# A nanobody against an FkbM methyltransferase domain, edit by edit

Our starting design is a nanobody that lays all three CDRs, and a little framework, across a helix, a strand and neighbouring loops of its target, a methyltransferase FkbM domain-containing protein from Cyanophyceae.

Target: MSIKSRLKNLIHELSLQTYKKVSPDSFPAGWDVASDIERICHHQQPRIIFDVGANIGQTGSYFHQKFPQADILCFEPIKETFAQLSQKFADNQRIRCFPIAFGEQPSEKTIILNSNSQQNSLTEALNRPIDENQGQSTDKTEAITIDSLDNFCQAQGIDRIDLLKMDTEGYELQVLAGATNFLEERKIAMILSEVGFRPSDFRHTFFTKIYDQLYQKGFRFNGLYDLSYWSPYPYEGLIYCNALFVNANLIKNRFY

Starting nanobody: EVQLVESGGGVVQPGGSLRLSCAASGFTFSSANFYWYRQAAGIERELIASIGLADIIFYVDSVKGRFTISRDNSENTMYLQMNSLRAEDTGLYYCTAKPLRVLEPPDDKSVYWGQGTLVTVSS

Here is the predicted structure of the unmutated complex.
């Protein structure tokens, strides 16, 4: 290893160490979603967080690290993924896991599990009919439980959500349709939704559709996070990211 | 008060079988995720199996095919059937529960532990 390569590696390590020492309160607005949420909450922390589309729990771990006093509810309908999620948080005092999806109304649906499970989408799985005559995949099928957010919260005695994270890979509008009462009754203070910027992208709900629905429910757009670009060609623009929406009146009432 | 009581531990020869039970009270049994941990002497506790809502089951690789987790909602009891036991299965076995009602526990805990039952696999 050359001296030049050793120096470059040292500079990189020092930069990483400096970044790790920076507290969330020192990040500029728009750089870190947890820092921005804490600032929005008047230097307090959300207390009830829903992680819808929790997968194997990476988002739940992030919010738990940033907001250790928050109760976090993780929702993942696919049984194999849920088992990993439940195992990950088995010893966690603040995180509870549920093997359900949210949608417009309570139901059960049979889906096809793609053998390439990292690319599975709930919208793709729910919208793809099972048809053995078309040379469809030999992947297994699975029944999943769908509830509505309104029905779940009533059954659990939950009357507030400080942060609703949606990452359901194209099912976000159905999640919102099942939360009509909670949205209309101003019970959700912040929504962080994965959004897409290409209308034909069935894995990401188009940003303007989510924006329009939430604007009509009293939310205002606050920022974009975790920006994902098409890697070799950045001129093709933003593919997806997380978008934060805030109900300012509810935030003022809960934290101010 | 939430209580978890393990039973069914004992001494068994290699290749033998044991069935552990975890009797639960103080919460709605059908509305909880359940886990088995084991702890060998001088080693950190390890999760080995879980059974959750909709009877969704997980096993670590070291017990897959030898152990079977189950539950009986009418008896408020979770089970671990252990077959083809090996010396490395020796340890203290704990059951744990995570009741899924977020707003009910008076002490803010979501994880409850039993006191353990000892399993010894020796010639």
């Amino acid at each position: 290893m050359s001296i030049k390569s050793r120096l470059k590696n040292l500079i990189h390590e020092l930069s990483l160490q400096t970044y790790k020492k920076v507290s969330p309160d020192s990040f500029p607005a728009g750089w870190d979603v947890a820092s921005d949420i804490e600032r929005i909450c008047h230097h307090q922390q959300p207390r009830i967080i829903f992680d819808v589309g929790a997968n194997i729990g990476q988002t739940g771990s992030y919010f738990h690290q940033k907001f250790p006093q928050a109760d976090i509810l993780c929702f993942e309908p696919i049984k194999e993924t849920f088992a990993q999620l439940s195992q990950k948080f088995a010893d966690n005092q603040r995180i509870r896991c549920f093997p359900i999806a949210f949608g417009e109304q309570p139901s059960e649906k049979t889906i096809i599990l793609n053998s390439n499970s990292q690319q599975n989408s709930l919208t793709e799985a729910l919208n793809r009919p099972i048809d053995e005559n078309q040379g469809q995949s030999t992947d297994k099928t699975e029944a999943i439980t769908i509830d509505s957010l309104d029905n779940f919260c009533q059954a659990q005695g939950i009357d507030r959500i400080d942060l609703l994270k949606m990452d359901t890979e194209g099912y976000e509008l159905q999640v919102l349709a099942g939360a009509t009462n909670f949205l209309e009754e101003r019970k959700i203070a912040m929504i962080l939704s994965e959004v897409g910027f290409r209308p034909s992208d069935f894995r990401h709900t188009f940003f303007t559709k989510i924006y329009d629905q939430l604007y009509q429910k009293g939310f205002r757009f606050n920022g974009l996070y975790d920006l994902s670009y098409w890697s070799p060609y950045p001129y093709e623009g933003l593919i997806y990211c997380n978008a934060l929406f805030v109900n300012a009146n509810l935030i003022k009432n809960r934290f101010y | 008060e939430v209580q978890l009581v393990e039973s069914g531990g004992g001494v068994v020869q290699p290749g033998g079988s044991l069935r552990l039970s975890c009797a639960a009270s103080g919460f709605t049994f059908s509305s909880a995720n359940f886990y088995w941990y084991r702890q060998a002497a001088g080693i950190e506790r390890e999760l080995i199996a879980s059974i959750g809502l909709a009877d969704i089951i997980f096993y670590v690789d070291s017990v897959k095919g030898r152990f079977t987790i189950s539950r009986d909602n009418s008896e408020n009891t979770m089970y671990l059937q252990m077959n083809s036991l090996r010396a490395e299965d020796t340890g203290l076995y704990y059951c744990t529960a995570k009741p899924l009602r977020v707003l009910e526990p008076p002490d803010d805990k979501s994880v409850y532990w039993g006191q353990g039952t000892l399993v010894t696999v020796s010639s």

Every structure and binding outcome here is a prediction, with no measurement behind it. Residues are numbered sequentially along each chain, without an antibody numbering scheme.

Let's begin at the target's helix. The nanobody's I56, F58 and L47 rest against it, and Y35 hydrogen bonds to target S86. Just past the helix, binder K98 hydrogen bonds to the target backbone at F89, N92 and I95, while binder S110 and V111 meet target Q93.

Along the strand, binder N33 bonds to the backbone of target C97, and the backbone of binder P99 bonds to target R96. The nanobody's L53, L100, V102 and L103 add nonpolar packing nearby.

## Trial 1: L103G

We first make L103G in CDR3, and the modelled interaction gets much weaker. The leucine lies against target G157 and I158, and with glycine there the nanobody cannot be placed reliably. Losing the side chain probably costs both hydrophobic contact and loop stiffness.

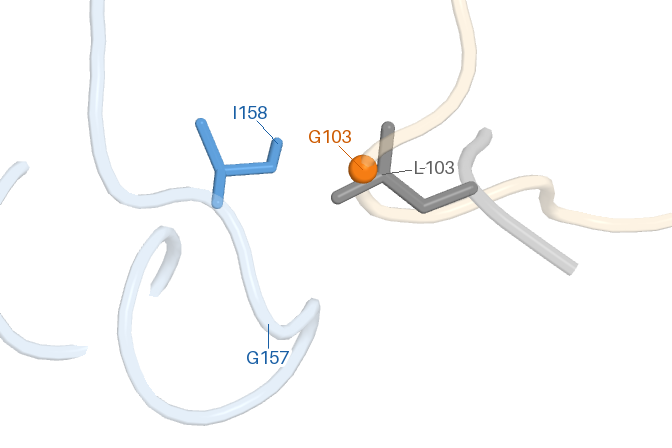
L103G is overlaid on the earlier pose, with the old side chain gray, the new residue orange, and target G157 and I158 blue. Throughout, dashed lines are the polar contacts of just the one model drawn; some don't hold up in repeat predictions, and the text doesn't count them.

## Trial 2: Y35A and K109E

Together, Y35A in CDR1 and K109E in CDR3 score below the start. Alanine cannot supply the tyrosine's hydrogen bond to target S86 or its ring against A90, whereas K109 only grazes target Q93 and R96. That makes the tyrosine the likelier cause, but the edits are not separated and the variant has no dependable pose.

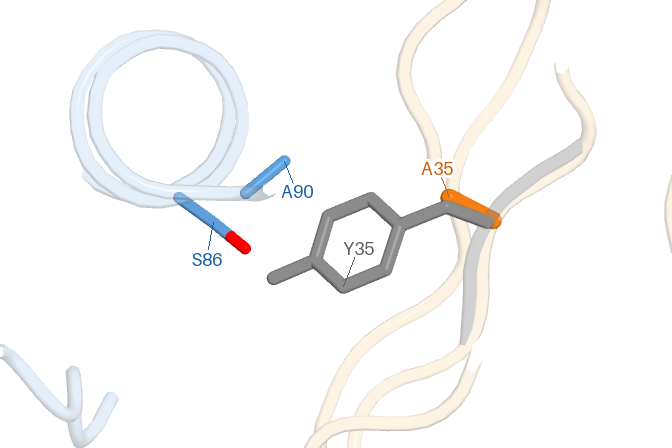
Y35A is laid onto the earlier pose beside target S86 and A90.

## Trial 3: I56D

In CDR2, I56D is predicted to impair binding severely. The isoleucine nestles among target K79, F82, A83 and P99, and the aspartate variant finds no convincing placement. Burying a charge in this largely nonpolar patch is presumably too costly, even with a lysine nearby.

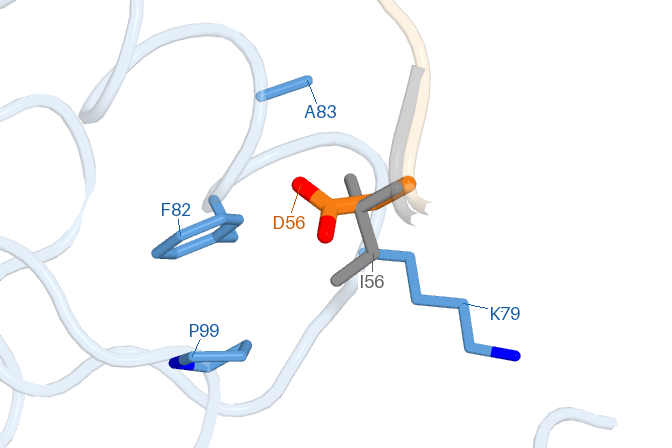
I56D is superimposed on the earlier pose among target K79, F82, A83 and P99.

## Trial 4: L53F

Also in CDR2, L53F comes out far behind in the prediction. Leucine touches the target's P99, but with phenylalanine the binding geometry becomes uncertain. Both are hydrophobic, so the ring's size or shape may be the trouble.

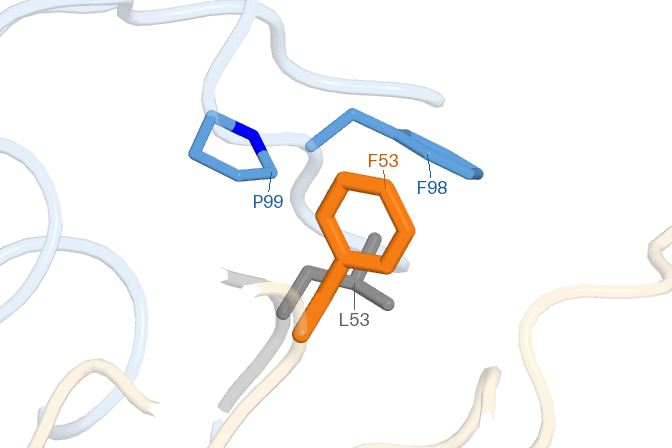
L53F is shown with target F98 and P99.

## Trial 5: Y35S and R101Q

Pairing Y35S with R101Q in CDR3 makes the modelled interaction far weaker, and no trustworthy pose emerges. Serine keeps a hydroxyl but probably lacks the reach to replace tyrosine at target S86 and A90. Binder R101 only brushes target R96 and Q156. Suspicion again falls on losing the tyrosine, though either edit could contribute.

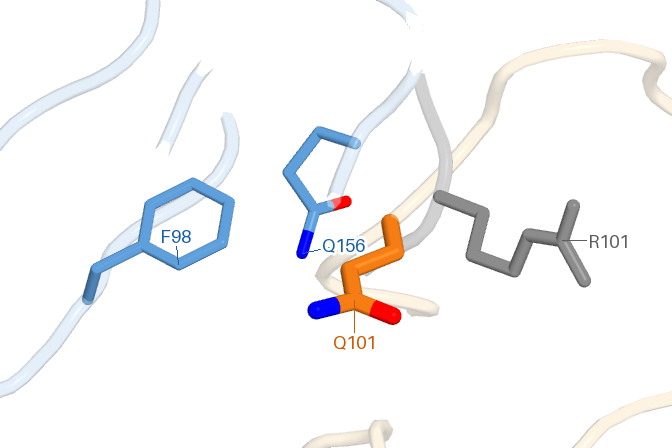
R101Q is overlaid on the earlier pose near target F98 and Q156.

## Trial 6: V102L

V102L in CDR3 is predicted to improve binding. Valine contacts target L73 and R96. Leucine, one carbon larger, keeps those and also reaches D71 and I158, which suggests that it fills spare room at the interface. We carry it forward, and this becomes the best design so far.

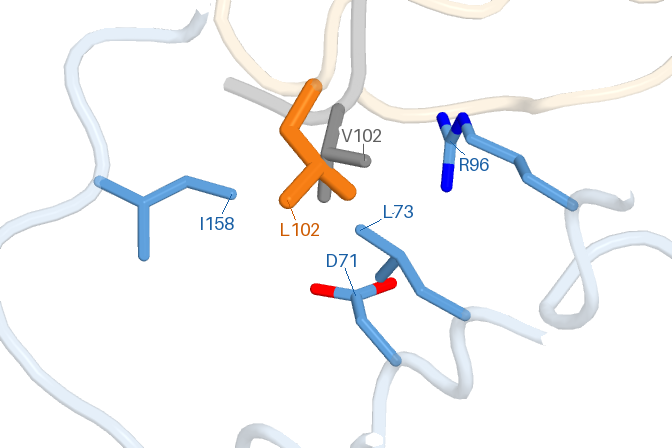
V102L appears among target D71, L73, R96 and I158.

## Trial 7: D108G and S110G

Further along CDR3 we add D108G and S110G, and the modelled interaction gets much stronger. Binder D108 forms a salt bridge with target R94 but also sits near the negative charge of target D71; its replacement makes no lasting contact. At 110, glycine gives up serine's bonds to the backbone of target N92 and Q93 and its packing against Q93 and R96, while keeping a bond from its own backbone to Q93.

Why might less contact help? Relief of charge repulsion is one possibility, and a loop that settles with less strain is another. We cannot credit either edit alone, and both go forward.

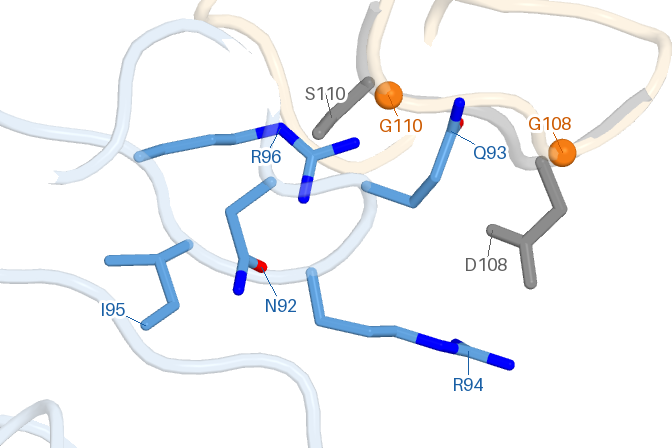
D108G and S110G are shown with the target stretch from N92 to R96.

## Trial 8: A54L

Back in CDR2, A54L scores above the best design so far. Alanine has no consistent partner, while leucine reaches the target's P99, plausibly extending the hydrophobic cover provided by binder L53 and I56. We keep it alongside V102L, D108G and S110G.

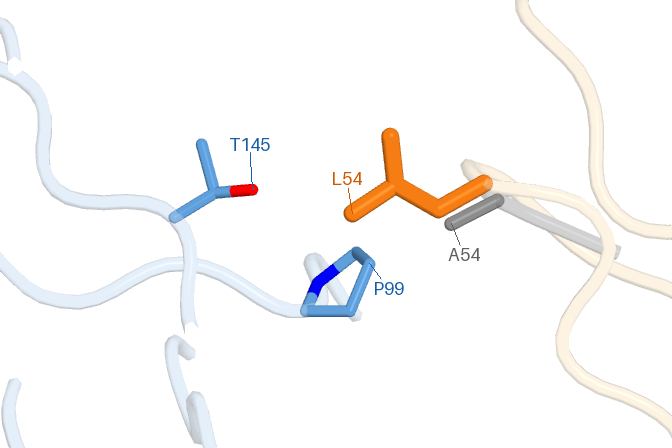
A54L is drawn with target P99 and T145.

## Trial 9: F58Y and L100G

With F58Y in CDR2 and L100G in CDR3, the design falls far behind in the prediction. Tyrosine keeps phenylalanine's contact with target Q87 but loses A83. Glycine trades leucine's packing against target R96 and F98 for a backbone hydrogen bond to Q156, and binder L102 picks up target L73. The lost packing seems to outweigh these gains, though we cannot divide the cost between the edits.

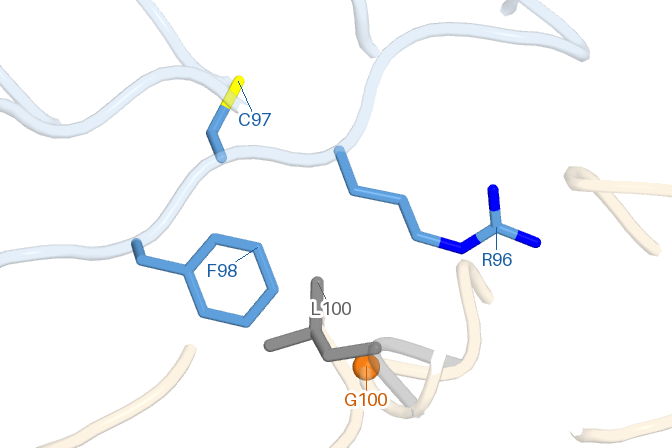
L100G is shown beside target R96, C97 and F98.

## Trial 10: L53Y

L53Y weakens the modelled interaction. The tyrosine retains target P99 and adds F98, yet over in CDR3 the backbones of binder G110 and V111 lose their hydrogen bonds to target Q93. Taken with L53F, this suggests that an aromatic ring here disturbs how the whole nanobody sits.

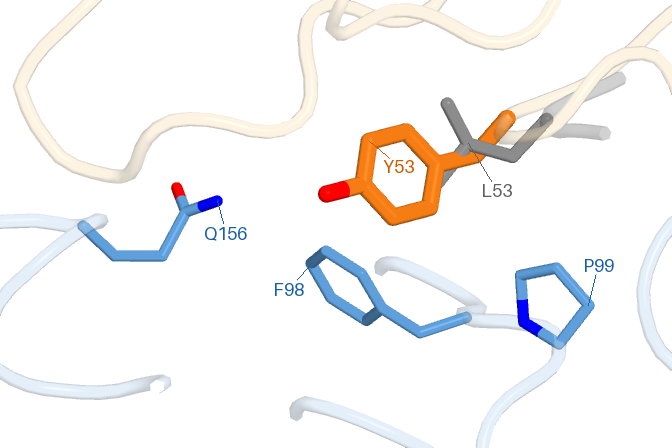
L53Y appears with target F98, P99 and Q156.

## Trial 11: L100M

On its own, L100M scores far below the best design so far. Methionine touches target R96 and F98, as leucine does, and adds C97. However, binder N33 loses its bond to the C97 backbone, and binder K98 loses contact with target A90. Branched leucine may fit this strand in a way that the longer methionine cannot without displacing its neighbours.

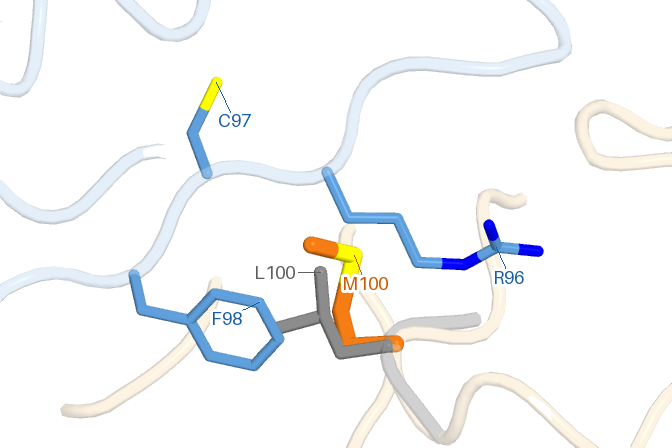
L100M is drawn against target R96, C97 and F98.

## Trial 12: I56L and G110L

Combining I56L with G110L is predicted to impair binding sharply. Position 56 still meets target K79, F82 and P99. Leucine at 110 keeps the backbone bond to target Q93 and adds packing from Q93 through R96. Meanwhile, binder N33 and P99 lose their hydrogen bonds to the target strand. Bulk at 110 might lever the nanobody away, but the altered branching at 56 could matter too.

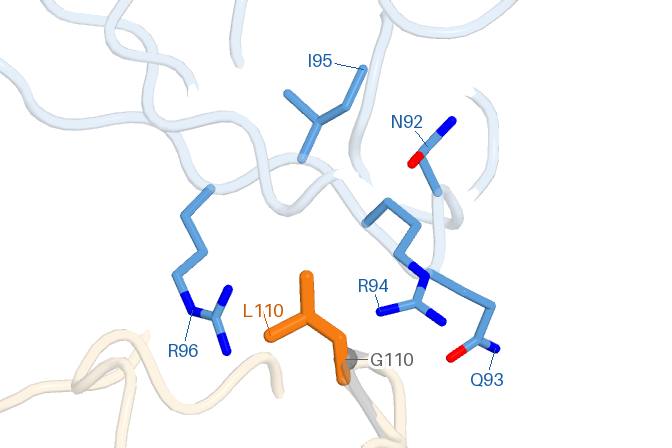
G110L is shown along target residues N92 to R96.

## Trial 13: P99N

At the nanobody's own proline in CDR3, P99N leaves the modelled interaction much weaker. The backbone bond to target R96 survives, but binder N33 lets go of target C97. Proline restricts backbone geometry, so its job may be to hold the loop in shape.

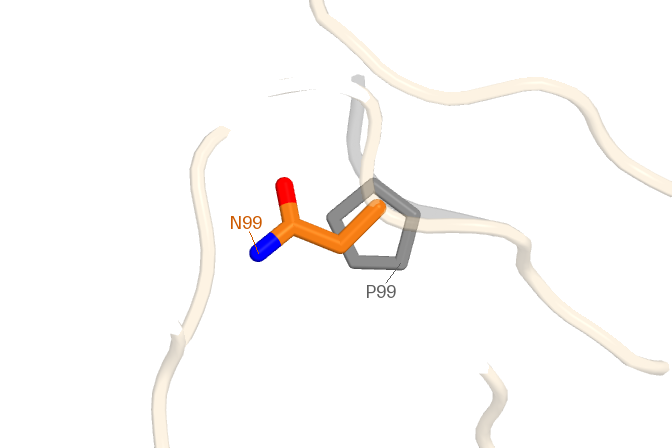
P99N is shown with no target residue near enough to draw.

## Trial 14: R101S

R101S comes out about level in the prediction. Arginine only skims target R96, A155 and Q156, and serine is similarly peripheral at R96 and Q156. Binder L102 gains contact with target L73 and R96, to no evident benefit. The side chain at 101 seems to matter little, and the best design so far keeps its arginine.

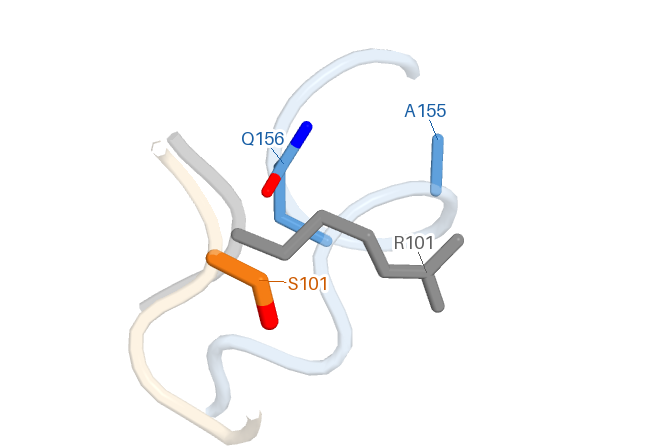
R101S appears near target A155 and Q156.

## Trial 15: P99Y and L100I

The pair P99Y and L100I scores far below the best design so far. Position 99 still bonds through its backbone to target R96, but isoleucine at 100 holds only target F98, losing R96. Binder N33 loses its bond to target C97, as do G110 and V111 to target Q93. Either edit, or both, could be reshaping the loop.

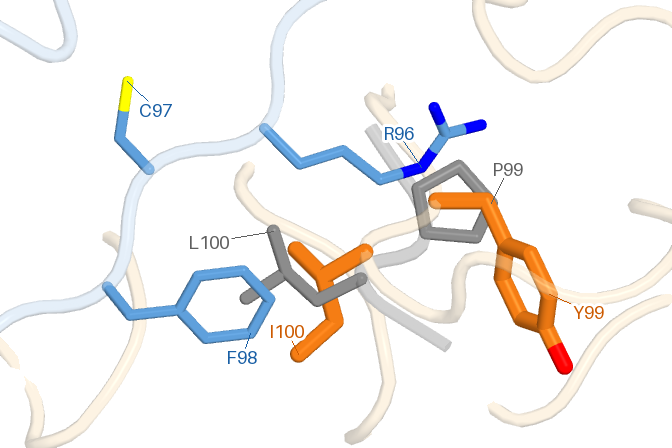
P99Y and L100I are drawn with target R96, C97 and F98.

## Trial 16: P99Q

P99Q is predicted to impair binding greatly. The backbone bond to target R96 persists, but binder N33 switches from target C97 to S86, and binder G110 and V111 lose their bonds to target Q93. Every replacement tried here fits the idea that proline organizes the surrounding interface.

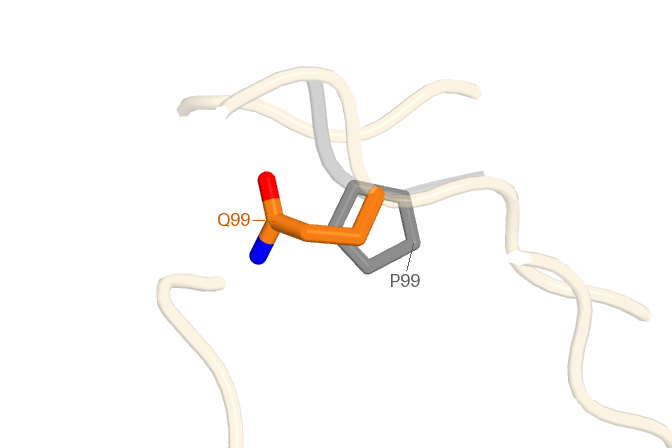
P99Q is shown without target residues, as none lies close enough.

## The best design and what the target wants

The best design overall comes from trial 8. It carries A54L, V102L, D108G and S110G, has a confidently modelled interface, and comes out far ahead of the start in the prediction.

Final nanobody: EVQLVESGGGVVQPGGSLRLSCAASGFTFSSANFYWYRQAAGIERELIASIGLLDIIFYVDSVKGRFTISRDNSENTMYLQMNSLRAEDTGLYYCTAKPLRLLEPPDGKGVYWGQGTLVTVSS

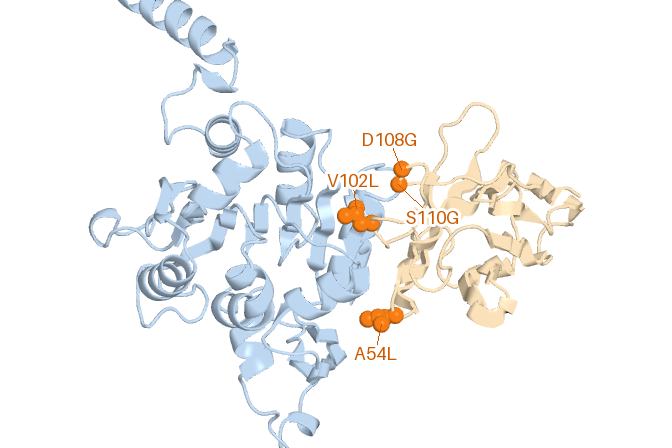
The final complex shows the target in pale blue and the nanobody in pale orange, with side chains that differ from the start as orange spheres.

The predictions favor branched aliphatic side chains in two places. Binder L53, L54 and I56 gather around the target's P99. In CDR3, L100 covers target R96 and F98, while L102 ends up against target I48, D71 and I158, with a backbone bond to Q156. Binder L103 matters in the starting design, though it is not among the final design's main contacts.

Around that packing, the favored design keeps the aromatic Y35 and F58 on the target helix, N33 and K98 bonded to the target backbone, and the backbones of G110 and V111 bonded to target Q93. CDR3 does best with proline at 99 and with glycines at 108 and 110, tested as a pair, while 101 tolerates serine.

The predictions argue against aromatic rings at binder position 53, a negative charge at 56, and replacing P99 or L100. Above all, they caution against adding contacts at the expense of existing hydrogen bonds: wherever a modelled pose loses the bond from binder N33 to target C97, the design falls far behind.